# Mutating a minibinder against HypA

Target, the hydrogenase maturation factor HypA from Thermoanaerobacterales: MHELSIAANILDIVLNEISSGNYKRITGLDIIIGDLSGVVGDNVKYYFEMLSRDTPAWDATMTFEYKKSKFRCNSCEKIYERDSFSILCPYCNSGGTVVESYTSLYIESIEVE

Starting design, a 63-residue minibinder: DLEVRFRMESPNVVRAELEDGTSVVFYLLPNGSIRARGPFRLTPRWRRLFRRLFREAARMLRQ

The site combines a target helix, which carries I10, D12, I13 and E17, with a target strand running from L105 to E113. The binder's fourth strand and the following loop pair with that strand through backbone hydrogen bonds, while the binder's helix lies against the target helix and reaches target Y23.

All structures and binding effects here come from computation, and none has been measured. Each mutant is made from the working design, the best one so far, and compared with it. Every mutation is in the binder.

## 1. R37Y

The binder receives R37Y, and the predicted outcome for binding is a decline. R37, on the fourth strand, forms a salt bridge with target E108. Tyrosine has no positive charge to offer that carboxylate, which may explain why the mutant cannot be placed reliably on the target. R37 stays.

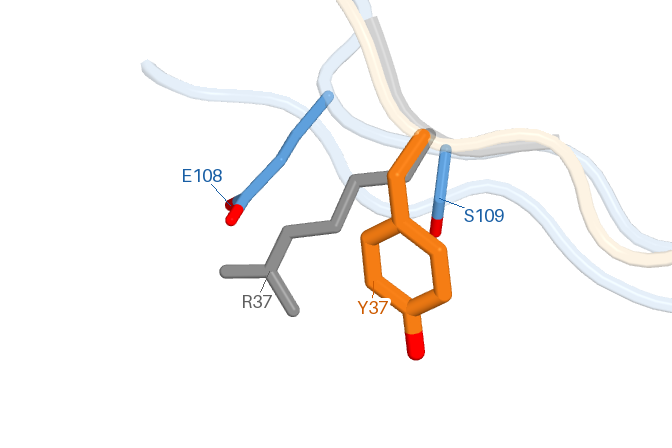
R37Y near target E108 and S109, with the old side chain in gray, the new one in orange and target residues in blue. Only one of the repeated predictions is pictured each time, with dashes for its possible hydrogen bonds; the description keeps to bonds found in a majority of the models.

## 2. R51F

The R51F mutant is thought to be less able to bind the target. R51, in the binder's helix, rests against target S20 and has a hydrogen bond to target E17 involving backbone. With phenylalanine, no dependable binding geometry emerges. This polar stretch probably suits a flexible, hydrogen-bonding side chain better than a rigid ring, and R51 is retained.

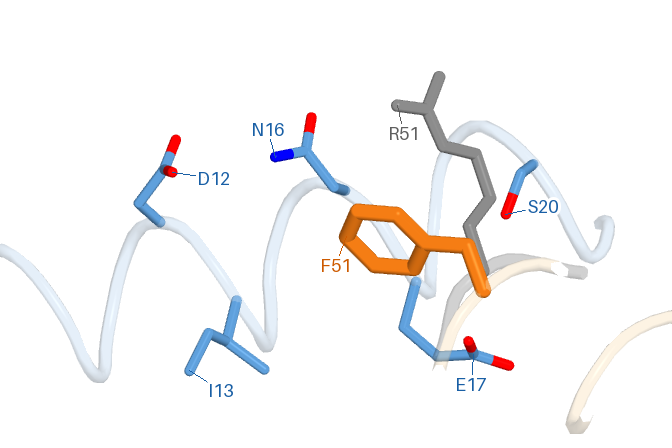
R51F with target D12, I13, N16, E17 and S20.

## 3. R37E

R37E probably leaves the binder holding the target less tightly, and the modelled complex is uncertain. Glutamate puts a negative charge where arginine paired with target E108, so repulsion is plausible. Since neutral tyrosine also fares worse, losing the salt bridge may be enough. The mutation is dropped.

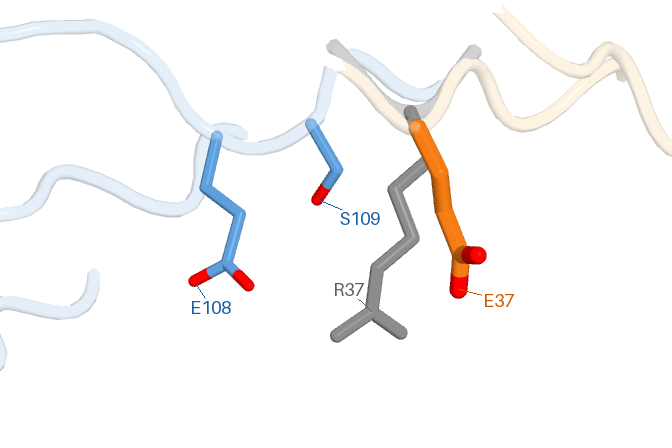
R37E laid onto the earlier design's pose, beside target E108 and S109.

## 4. F40W and R47Y

When F40W and R47Y go in together, predicted affinity falls. Binder loop residue F40 lies against target I107 and E108 and shares a backbone hydrogen bond with I107. Binder helix residue R47 forms a salt bridge with target D12 and touches I13. The mutant has no trustworthy placement. Tryptophan may crowd the site and tyrosine gives up the charge, but their effects cannot be separated. Neither is kept.

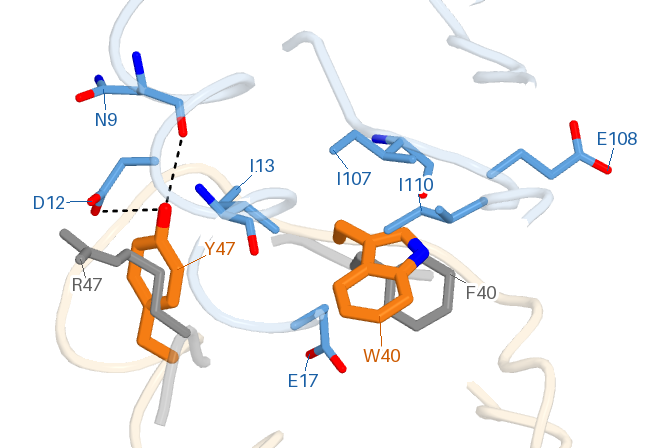
F40W and R47Y among target N9, D12, I13, E17, I107, E108 and I110.

## 5. A36Q

The mutation is A36Q, and binding is predicted to decline. A36, on the fourth strand, pairs its backbone with that of target I110. Glutamine could in principle make the same bond, yet the complex becomes uncertain, suggesting too little room for a longer side chain. Alanine remains.

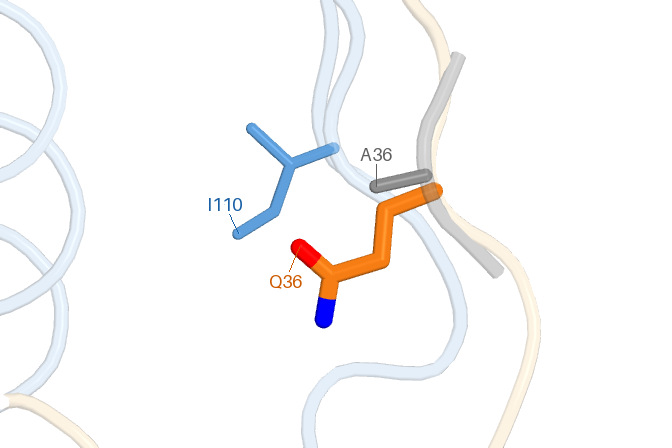
A36Q laid onto the earlier design's pose, next to target I110.

## 6. L29V and S33R

The mutant with L29V and S33R is expected to be less able to bind. Binder L29 and S33, on the third and fourth strands, both touch target E111. Valine shortens one side chain and arginine greatly lengthens the other. Although arginine might seem a natural partner for glutamate, no convincing complex results. Either mutation could be responsible, and both are discarded.

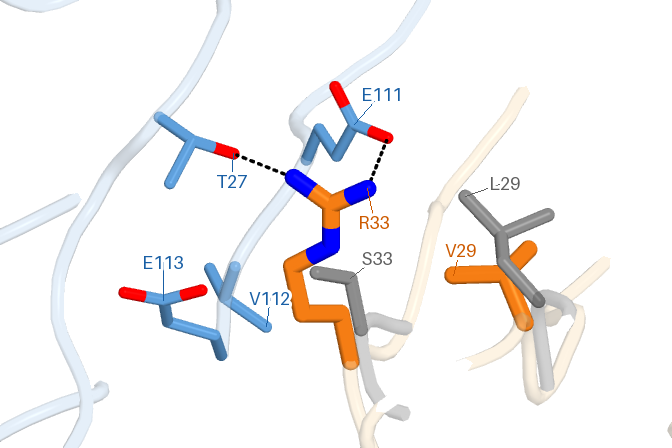
S33R and L29V near target T27, E111, V112 and E113.

## 7. F50W

F50W probably leaves the binder holding the target about as tightly. F50, in the binder's helix, leans on target E17. Tryptophan keeps that contact and reaches target I110, while binder R51 loses touch with target S20. The larger ring seems to fit without a net benefit, so the working design is unchanged.

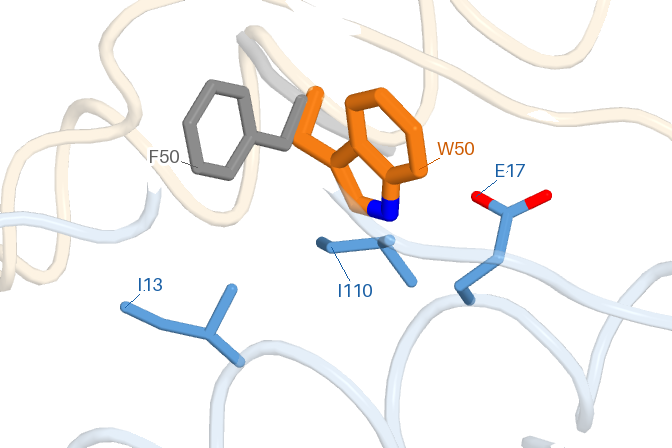
F50W with target I13, E17 and I110.

## 8. I34M and F40E

With I34M and F40E in the binder, computed affinity falls. I34, on the fourth strand, pairs with the backbone of target V112, and methionine lacks the branching that favors strands. Glutamate at 40 replaces a ring lying against target I107 and E108 with a negative charge. The mutant's position on the target is unresolved, and this pair alone cannot show which mutation matters. Neither is adopted.

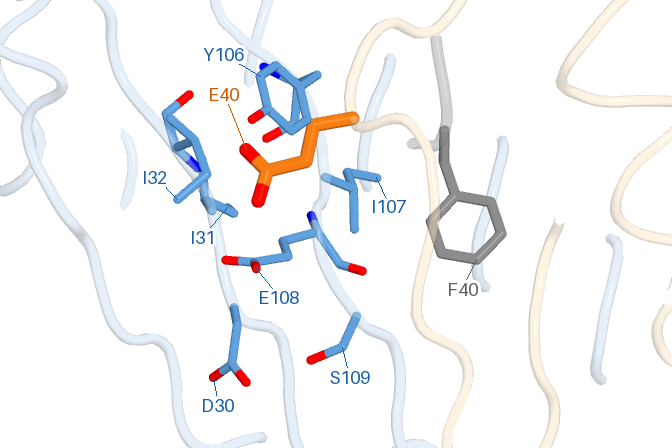
F40E laid onto the earlier design's pose, with target D30, I31, I32, Y106, I107, E108 and S109.

## 9. S33A

The binder receives S33A, and the predicted outcome is an improvement. At the start of the fourth strand, serine touches target E111, whereas alanine touches target E113. Elsewhere, binder L42 loses contact with target I13, and binder R51 with target S20. These shifts do not readily explain the gain, though the serine hydroxyl appears dispensable. S33A enters the working design.

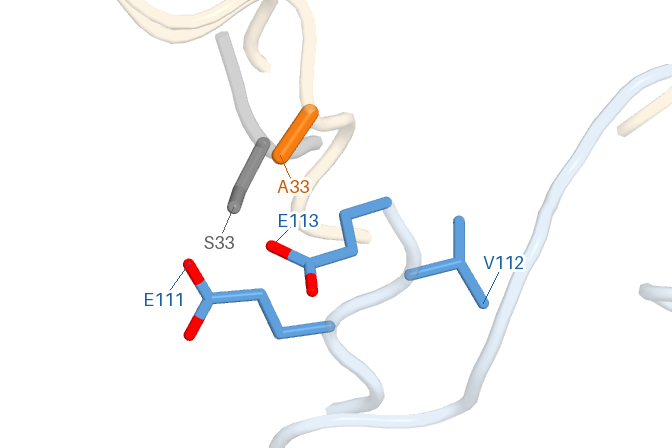
S33A beside target E111, V112 and E113.

## 10. F40E

On its own, F40E is thought to leave the binder far less able to bind, with no reliable complex. The lost phenylalanine covered hydrophobic target I107, and its replacement brings a carboxylate close to target E108. Poorer packing and charge repulsion are both likely, and could account for mutant 8 without any effect from I34M. F40 stays.

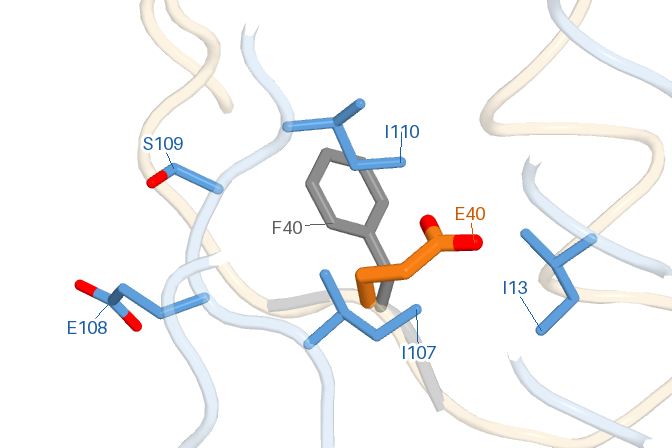
F40E with target I13, I107, E108, S109 and I110.

## 11. R47K

R47K probably makes the binder hold the target more tightly. Lysine preserves arginine's salt bridge with target D12 and its contact with I13, and now also touches and hydrogen bonds to target N9. Its compact charged tip may fit this face of the target helix better than the broad guanidinium group. R47K is carried forward.

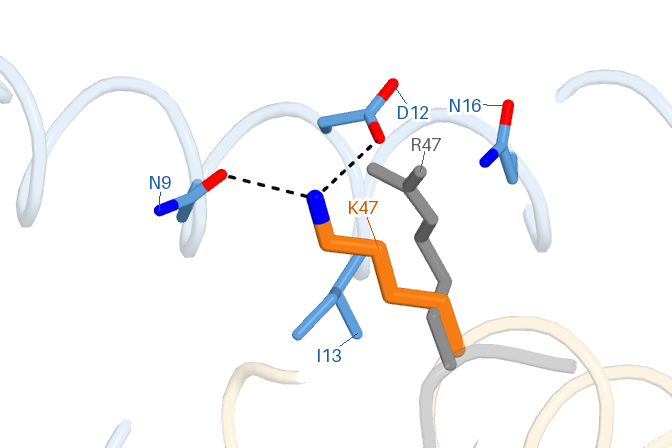
R47K facing target N9, D12, I13 and N16.

## 12. P39R and F50L

When P39R and F50L are introduced, predicted affinity rises sharply. In the binder's loop, arginine rests on target Y106 as proline did. In the helix, F50 by now presses against target I13, E17 and I110, which leucine only grazes. Elsewhere, binder R35 gains packing against target E111, and binder A36 and L42 gain backbone-involving hydrogen bonds to target S109 and N9, respectively.

A more flexible loop or a smaller helix side chain may let the binder settle closer, and added positive charge may suit the acidic site. Neither mutation is tested alone, so the credit belongs to the pair. Both join the working design.

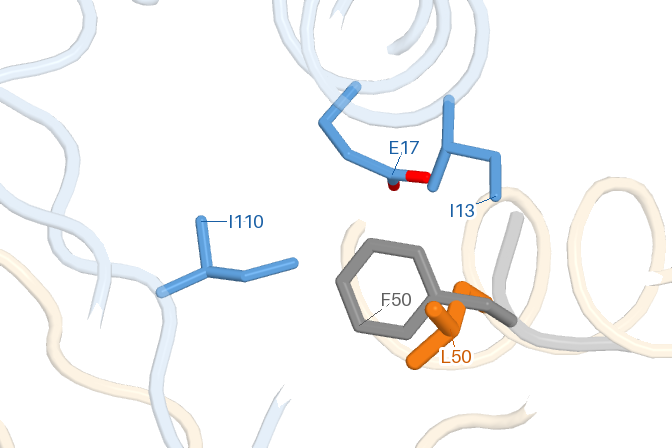
F50L with target I13, E17 and I110.

## 13. A36Y and K47Y

The mutations are A36Y and K47Y, and the predicted outcome is a steep decline. Binder A36 hydrogen bonds with target S109 and I110. Binder K47 lies along target D12, I13 and N16, with a salt bridge to D12 and a hydrogen bond to N16. No credible arrangement is found for the mutant. Crowding at 36 and loss of charge at 47 may each contribute, and both mutations are dropped.

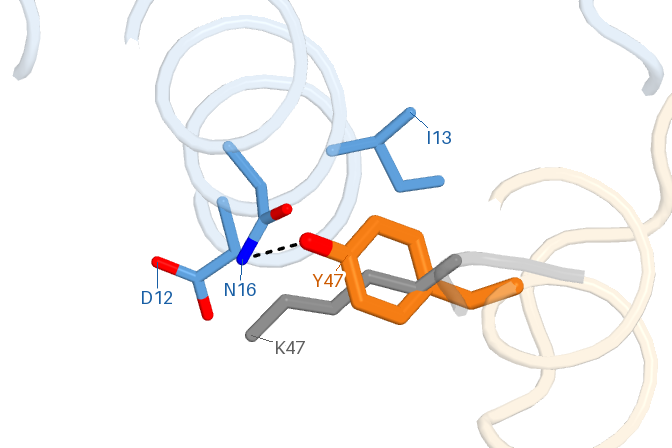
K47Y near target D12, I13 and N16.

## 14. D1M

The D1M mutant is expected to bind about as well as the working design. Neither aspartate nor methionine at the binder's N-terminus makes lasting contact with the target. Hydrogen bonds from binder A36 to target S109 and from binder R51 to target E17 disappear, at little apparent cost. D1 is retained.

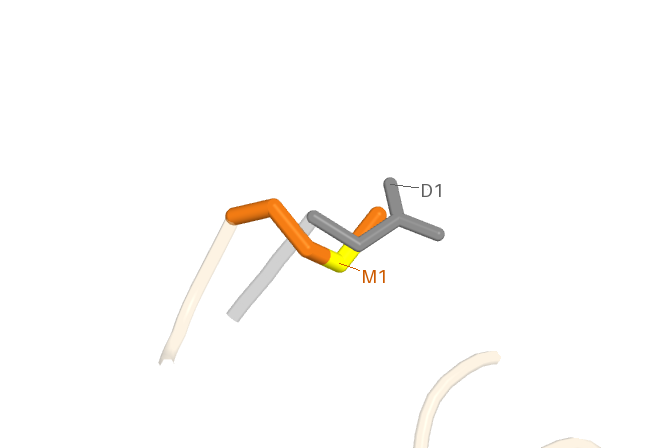
D1M, with no target residue close enough to be drawn.

## 15. A36K

A36K probably leaves the binder holding the target far less tightly. Alanine's hydrogen bonds with target S109 and I110 give way to an unresolved complex. As with glutamine and tyrosine, a larger side chain may obstruct the strand pairing, and lysine would also bring charge near hydrophobic I110. A36 stays.

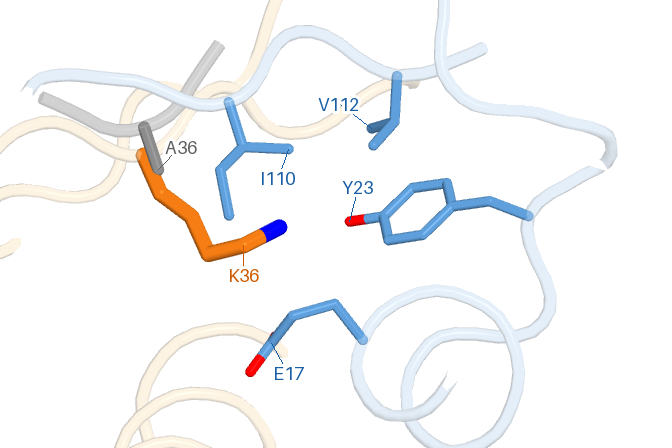
A36K among target E17, Y23, I110 and V112.

## 16. N31H

With N31H in the binder, computed affinity holds roughly level. Asparagine, in the loop before the fourth strand, just brushes target E113, and histidine brushes both E111 and E113. The hydrogen bond between binder A36 and target S109 is lost. This position seems too peripheral for the swap to matter, and N31H is not kept.

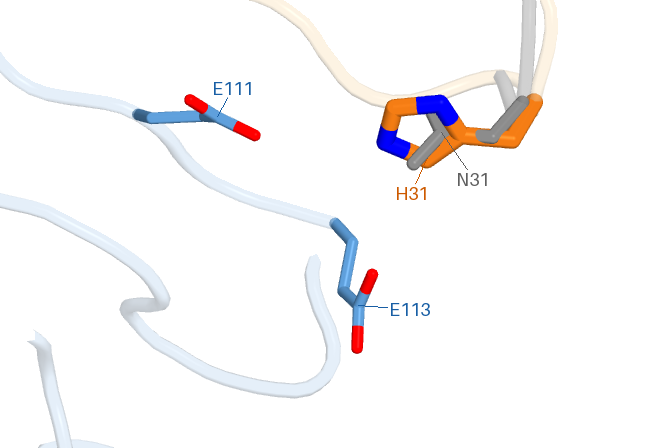
N31H near target E111 and E113.

## 17. L50D

The binder receives L50D, and a large decline in binding is predicted. Leucine makes only light contact with target I13, E17 and I110, yet with aspartate the binder has no dependable placement. A carboxylate between those isoleucines would probably lose its surrounding water and be repelled by E17. Even a loosely touching position can need a hydrophobic residue, and L50 remains.

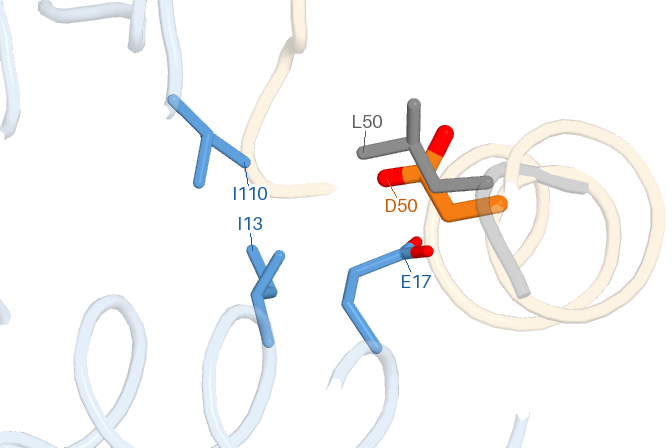
L50D with target I13, E17 and I110.

## 18. F54M

The F54M mutant is thought to be about equally able to bind. In the binder's helix, F54 contacts target E17, Y23, I110 and V112 and has a backbone-involving hydrogen bond to Y23. Methionine keeps only the packing against Y23. Binder R37 and L50 gain packing against target E108 and E17, respectively, while hydrogen bonds from binder A36 to target S109, and from binder K47 and R51 to target N16, are lost. The level outcome suggests that another hydrophobic side chain can serve here. F54 stays.

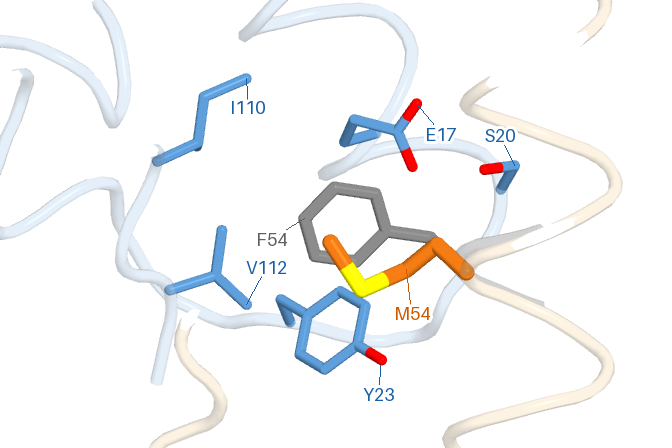
F54M with target E17, S20, Y23, I110 and V112.

## The final design

The best design overall is mutant 12, which carries S33A, P39R, R47K and F50L. It is predicted to bind far better than the starting design, and its interface is modelled with confidence.

Final sequence: DLEVRFRMESPNVVRAELEDGTSVVFYLLPNGAIRARGRFRLTPRWKRLLRRLFREAARMLRQ

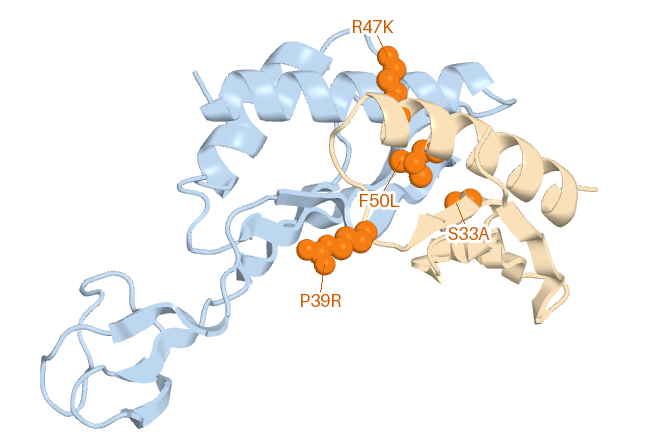
The final complex, with the target in pale blue, the binder in pale orange and side chains that differ from the start as orange spheres.

## What HypA wants from a binder

The predictions favor an edge strand and loop whose backbone at binder positions 34, 36, 38 and 40 pairs with target V112, I110, E108 and I107. Small side chains suit 33 and especially 36, where every larger replacement fares worse.

The target's hydrophobic patch around I10, I13, I107, I110 and V112 is covered by binder F40, L42, L50 and F54. Positions 50 and 54 tolerate some variation in hydrophobic shape, with the best result coming from leucine at 50 together with arginine at 39, beside target Y106.

Around that patch, the predictions favor positive charge: binder R35 for target E111, R37 for target E108, and lysine over arginine at 47 for target D12 and N9. Binder R51 supplies hydrogen bonds along the end of the target helix. The changes to avoid are acidic residues at 37, 40 or 50, aromatic replacements for R37 or R51, and added bulk at 36.